User: The target is a DUF2599 domain-containing protein from Catenibacterium: MDMLKASIKTYTYNEYFKSVKWITRKGVVSLSITPTSKLYGRTYNNANVLAVHAATAWSLLYKKHKSSSKWKNTASLEAQFNCHVIFAGPNKTPWNIEPHRTETNWAIVVKNFCNP

The starting binder is a nanobody: EVQLVESGGGLVQPGGSLRLSCAASGVTASNYIMGWFRQAPGKGREFVATHVTVDGDGRTNYADSVKGRFTISRDNAGNSVYLQMNSLRAEDTAVYYCLFLDLSGNRPRINGLYWGQGTQVTVSS

A model of the two together, with the target as the first chain:
Amino acid sequence: MDMLKASIKTYTYNEYFKSVKWITRKGVVSLSITPTSKLYGRTYNNANVLAVHAATAWSLLYKKHKSSSKWKNTASLEAQFNCHVIFAGPNKTPWNIEPHRTETNWAIVVKNFCNP
Amino acid sequence: EVQLVESGGGLVQPGGSLRLSCAASGVTASNYIMGWFRQAPGKGREFVATHVTVDGDGRTNYADSVKGRFTISRDNAGNSVYLQMNSLRAEDTAVYYCLFLDLSGNRPRINGLYWGQGTQVTVSS
């Protein structure tokens, strides 16, 4: 059992996300995410703690939005989401993840700065 | 376990230059990112620059606020990165943190992320 994960208090959807909405720009659909400080990497000085919060937040996001007709390419969306958690933070919000992108290779998603 | 040691920070006048270094030890991955974030007092962490190594290829990315002034580079041995900072401005004053992200595997892994302890850069007359 991962004792660190067992001891970490996680939060609700509304505690992780200030705003989540579908947007369309120039024909491109995005799920536009404005996180709270509960998802900023700087809030947690331990990468494993951040990973638990990111995984929890992702599960909540997925559960709430997966039934939308706009939701596609779940593995790519997850890679895009985690990339934003690490690199975008509060200084580049909202975080936009794009269902039309099919890339799931983590190294390639990151190489293209979260928008492969 | 990866460890990161930053150096090269200091006090510099506006318009001046500094070169930051970050040495990584314990690196076993062949695909990874190294780079720099910064944090000014009272502000959140801000992306500065990254160097991505994937399959021997490198790619650099810069925040718009530093484009044309800062250059990230990597030594030929591969485990150190540098940030050449030119034309420094007061708004560049911050603690600069080196990062390492392990890109091994086929799933996103935030727990492959490592931070250094930071080096202070102060731009002041």

What is the site like?

Expert: It is mostly helical. Hydrophobic target residues, including I86, F87, W106, V110 and F113, lie among polar ones such as N48 and N82 and the charged E78 and K111. All structures and outcomes here are computed predictions, plausible but unconfirmed by measurement. Numbering is sequential along each chain, not by an antibody scheme.

User: The first trial puts D57V+R107Y into the binder's CDR2 and CDR3. What happens?

Expert: The starting nanobody cannot be placed reliably on the target, so neither old residue has known contacts. The pair ranks about level with the parent, meaning the best design so far. Placement stays uncertain, and neither mutation is kept.

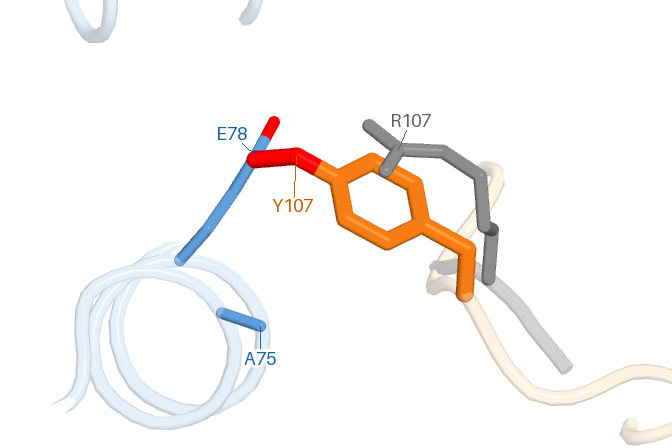
R107Y, with the old side chain in gray, the new one in orange, and target A75 and E78 in blue. In every panel, a dashed line is a polar contact in that particular model; a bond that most other predictions lack is treated as absent in the text.

User: What about N111G in CDR3?

Expert: Binder N111 has no assignable partner either. Predicted affinity is essentially unchanged, and removing the side chain leaves the docking unresolved.

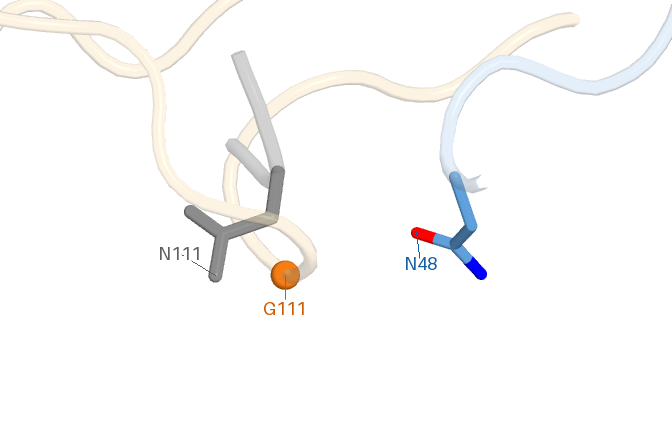
N111G near target N48, with the old binder laid onto the new pose.

User: And V52T in CDR2?

Expert: What V52 touches is unknown at this stage. Threonine performs about the same in silico. It adds a hydroxyl at similar size without settling the pose, so the start remains the parent.

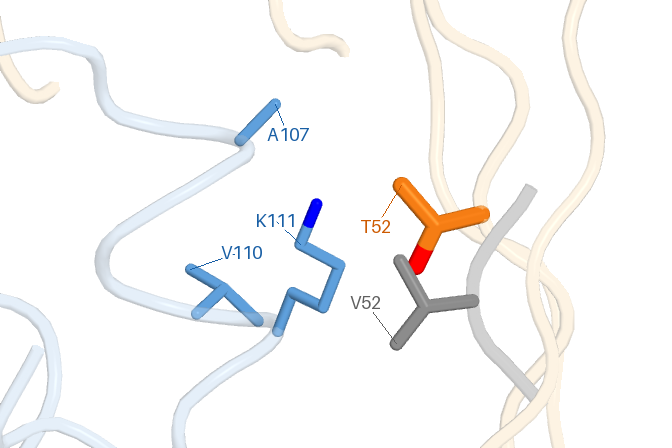
V52T beside target A107, V110 and K111.

User: How does V54P, in the same loop, fare?

Expert: V54 also lacks defined contacts. The mutation ranks higher and gives the new parent. The binder now has a credible pose, but P54 makes no consistent contact that explains it. Proline restricts the backbone and may favor a useful loop shape in this sequence.

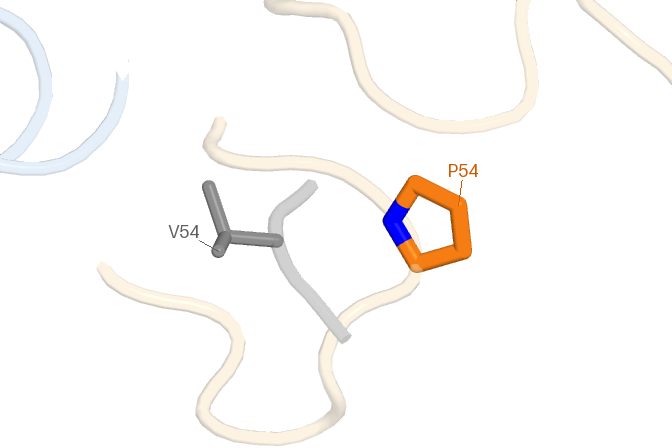
V54P, with the old binder laid onto the new pose.

User: What does V52I do?

Expert: In this parent, V52 rests against target K111. Isoleucine is expected to hurt and is dropped. The pose becomes uncertain, perhaps because the extra carbon crowds the interface.

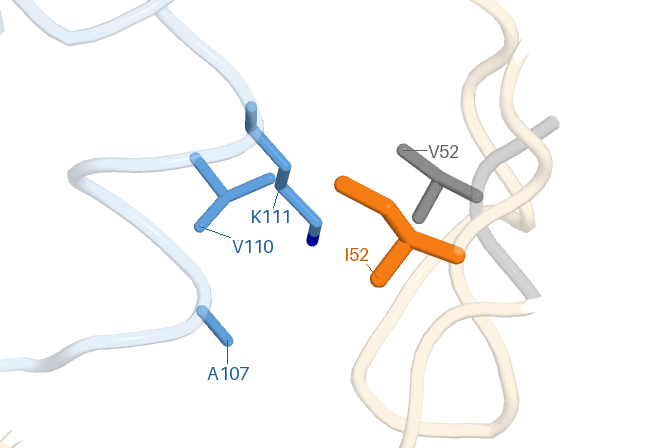
V52I with target A107, V110 and K111.

User: And I33A in CDR1?

Expert: I33 lies against target V110. Alanine outperforms it in silico and is carried forward. A33 only grazes V110, but in CDR3, L103 gains packing against target W106 and R109 gains a backbone hydrogen bond to it, while P108 loses packing against target N82. The smaller side chain may let CDR3 settle against the tryptophan.

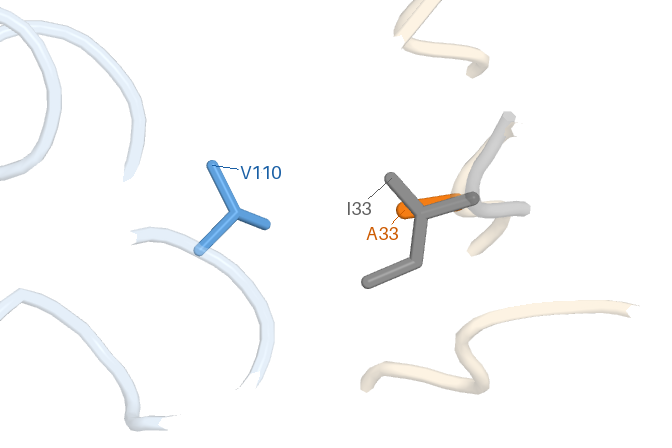
I33A next to target V110.

User: What about L101M in CDR3?

Expert: L101 nestles among target I86, F87, W106 and V110. Predicted affinity is far lower with methionine, and no dependable pose remains. Both residues are hydrophobic, which suggests that leucine's branched shape matters.

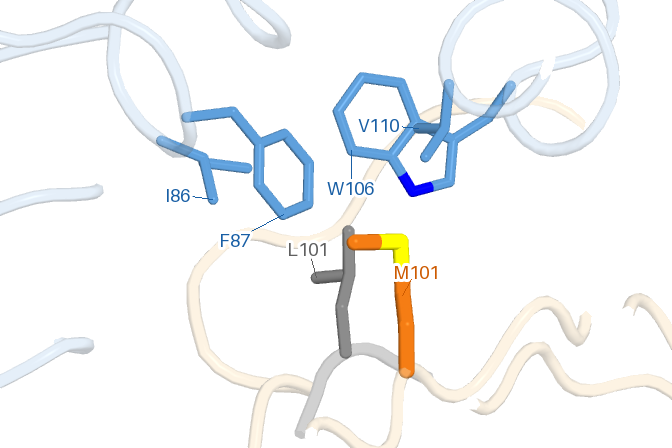
L101M among target I86, F87, W106 and V110.

User: How does T50G in CDR2 compare?

Expert: Binder T50 contacts target F87. This trial ranks far lower. Glycine holds no lasting contact, the binder shifts, L101 loses target I86, and R109 loses its hydrogen bond to target W106. Threonine may brace the orientation that CDR3 needs.

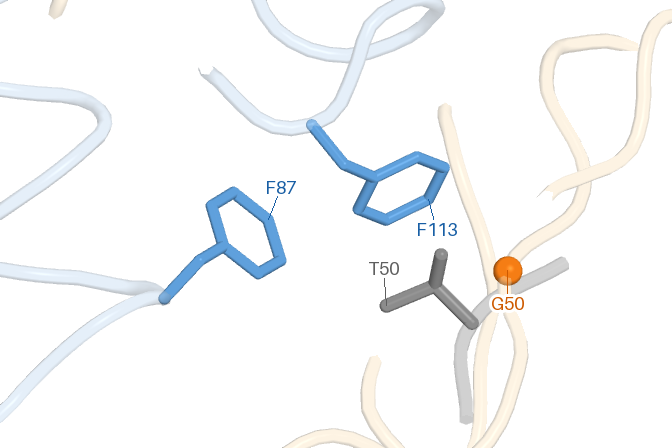
T50G with target F87 and F113.

User: And N106T in CDR3?

Expert: Binder N106 only brushes target T104, N105 and W106. The mutation is expected to make little difference and is not kept. Threonine just reaches T104, so this position probably contributes little.

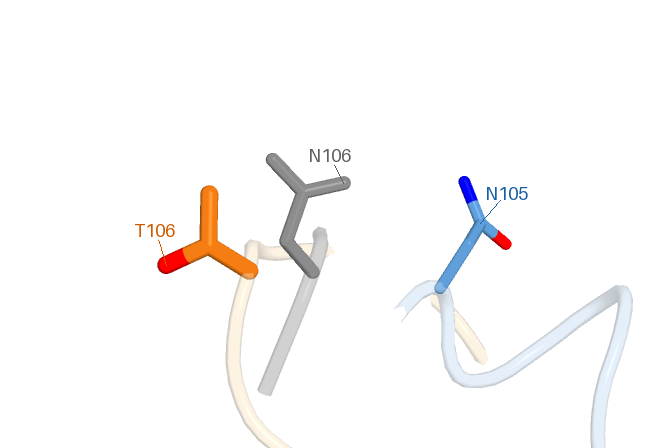
N106T near target N105.

User: What happens with L101Y?

Expert: This replaces the leucine touching target I86, F87, W106 and V110. It underperforms badly in silico, and the binder's placement becomes unclear. A large ring with a hydroxyl probably fits this nonpolar patch poorly.

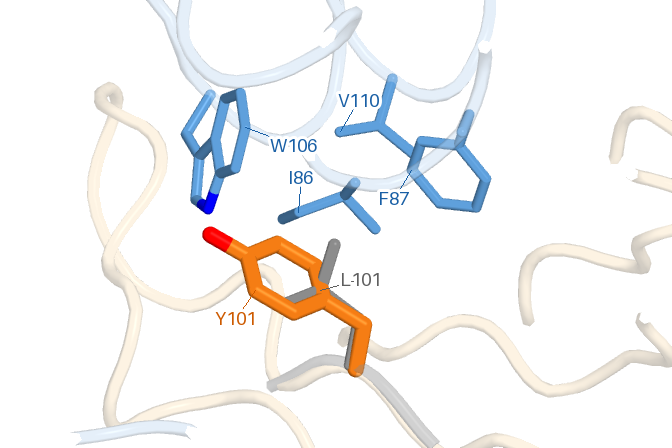
L101Y laid onto the earlier pose, with target I86, F87, W106 and V110.

User: And its neighbor, D102E?

Expert: D102 makes only glancing contact with target W106. Glutamate is expected to hurt greatly, leaving no reliable pose. The charge is the same, and the contacts do not explain the loss.

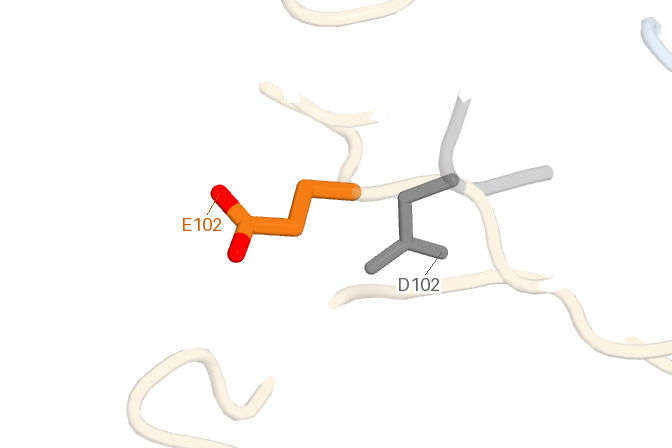
Close-up of D102E in the binder.

User: What does D57G do in CDR2?

Expert: D57 forms a salt bridge with target K111. Predicted affinity is much lower, and the docking is no longer defined. Losing the charge pair is a likely cause, and glycine may also loosen the loop. The neutral result for D57V+R107Y came in a parent with no settled pose to lose.

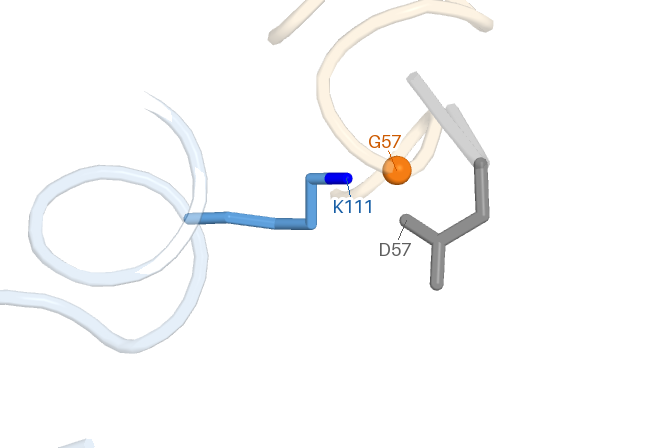
D57G laid onto the earlier pose, with target K111.

User: How about L103A in CDR3?

Expert: L103 covers target W106, A107 and V110. The variant ranks far below the parent and cannot be placed with confidence. Alanine is probably too short to span that hydrophobic helix face.

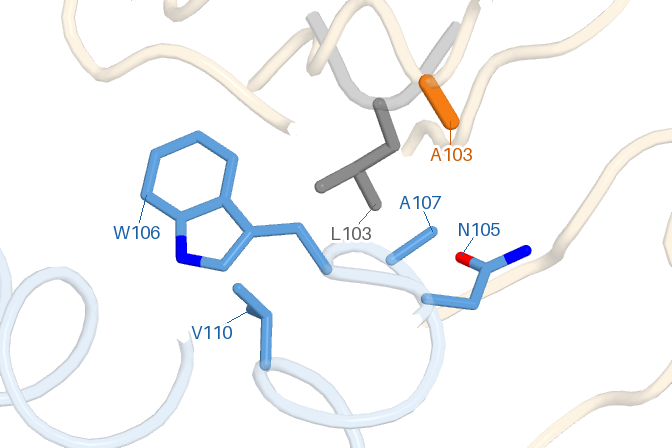
L103A with target N105, W106, A107 and V110.

User: And L101F+R109D?

Expert: L101 sits against target I86, F87, W106 and V110, while R109 has its backbone hydrogen bond to W106. Together the mutations underperform by a wide margin in silico, with no trustworthy pose. Either the ring's bulk or the charge reversal could be responsible, and this trial cannot separate them.

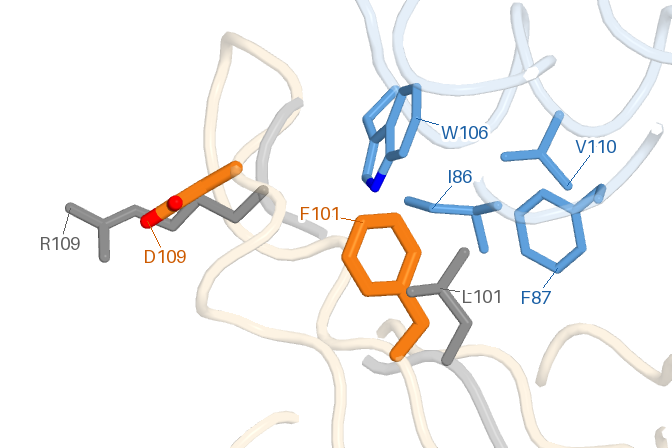
L101F+R109D with target I86, F87, W106 and V110.

User: What about L103Y?

Expert: The parent's leucine lies across target W106, A107 and V110. Tyrosine is expected to hurt severely, and the pose becomes doubtful. Taken with alanine, this suggests a need for a medium-sized nonpolar side chain.

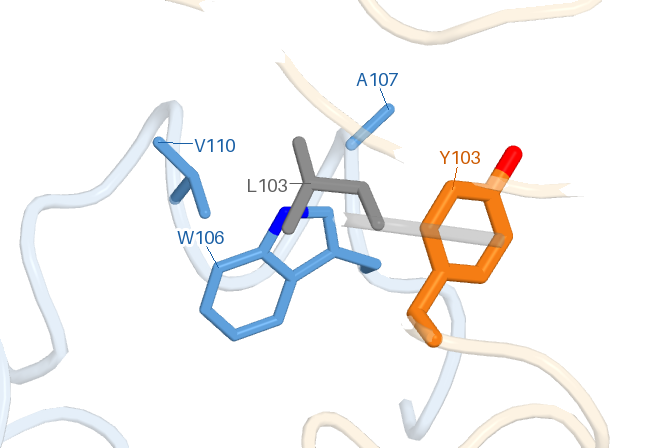
L103Y beside target W106, A107 and V110.

User: How does L101K fare?

Expert: L101's target partners, I86, F87, W106 and V110, are all hydrophobic. With lysine, predicted affinity is far lower and no clear pose emerges. Burying an unpaired charge is probably costly, on top of losing leucine's shape.

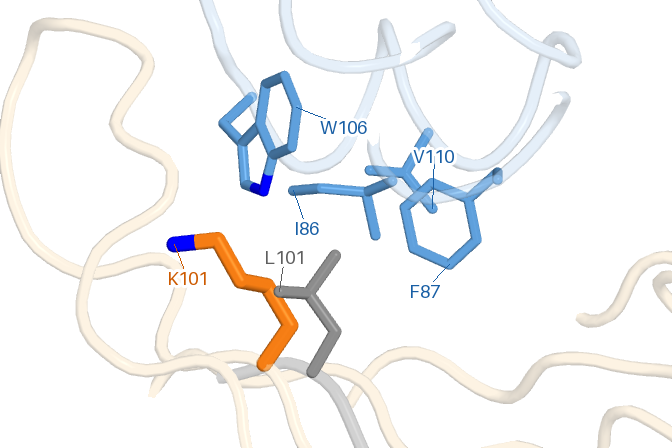
L101K among target I86, F87, W106 and V110.

User: And L101V+P108Y?

Expert: L101 occupies that same patch. P108, also in CDR3, touches target A79 and W106 and makes a backbone hydrogen bond to N82. The pair ranks much lower. V101 keeps target F87 and W106 but loses I86 and V110. Y108 retains the hydrogen bond and lies against target A75, E78 and A79, giving up W106, to which binder R109 also loses its bond. Valine may be too short, or tyrosine may displace the loop, so neither alone can be blamed.

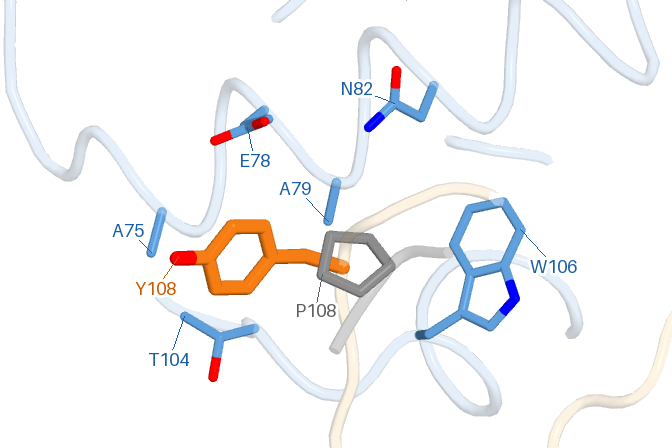
P108Y with target A75, E78, A79, N82, T104 and W106.

User: What does N31D+P54V do?

Expert: N31 in CDR1 lightly touches target A107, and P54 in CDR2 has no regular partner. The pair outperforms the parent in silico and replaces it. D31 still only skims A107, while the restored V54 meets target A107 and K111. Binder T50 moves from target F87 to F113, V52 gains target V110, and P108 gains target E78. Valine's packing may be useful now that A33 is present, but the credit cannot be divided between the two mutations.

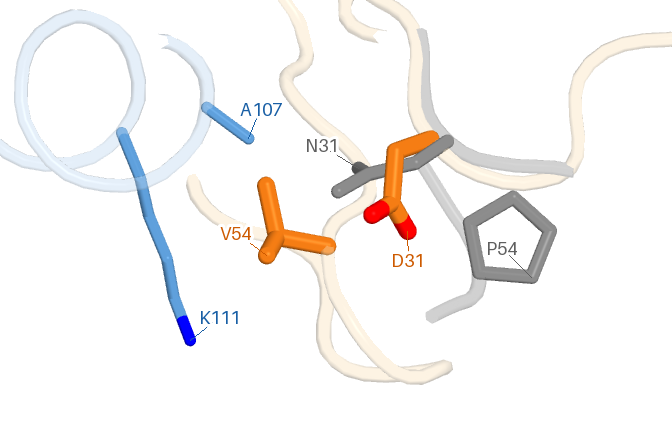
N31D+P54V with target A107 and K111, the old binder laid onto the new pose.

User: Which design is best overall?

Expert: The one from that trial: EVQLVESGGGLVQPGGSLRLSCAASGVTASDYAMGWFRQAPGKGREFVATHVTVDGDGRTNYADSVKGRFTISRDNAGNSVYLQMNSLRAEDTAVYYCLFLDLSGNRPRINGLYWGQGTQVTVSS

Because position 54 returns to valine, it differs from the start only by N31D+I33A. It ranks far higher than the start, and its predicted interface is moderately confident.

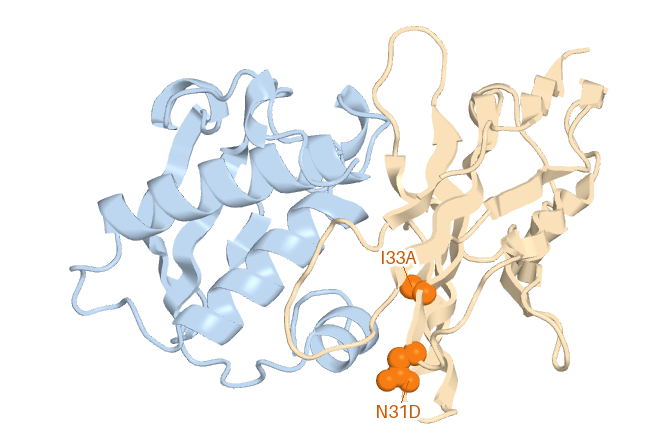
The final complex, with the target pale blue, the binder pale orange, and the side chains changed by N31D+I33A as orange spheres.

User: What does this target want from a binder?

Expert: The predictions favor closely fitted aliphatic side chains in CDR3: L101 on target I86, F87 and V110, and L103 on target W106, A107 and V110. Every trial replacing either leucine ranks far lower. Binder I110 extends this surface to target L50, V85 and I86, and framework F37 and F47 meet target F87, though no trial tests those positions. Backbone hydrogen bonds link binder P108 to target N82, and binder R109 to target W106.

In CDR2, they favor threonine at 50 against target F113, valines at 52 and 54 beside target K111, and aspartate at 57 to pair with its charge. In CDR1, a small residue at 33 is preferred.

The changes to avoid in the binder are resizing the two leucines, putting a charge at 101, glycine at 50 or 57, and even the conservative V52I and D102E. The modelled interface appears to depend on shape as well as hydrophobicity.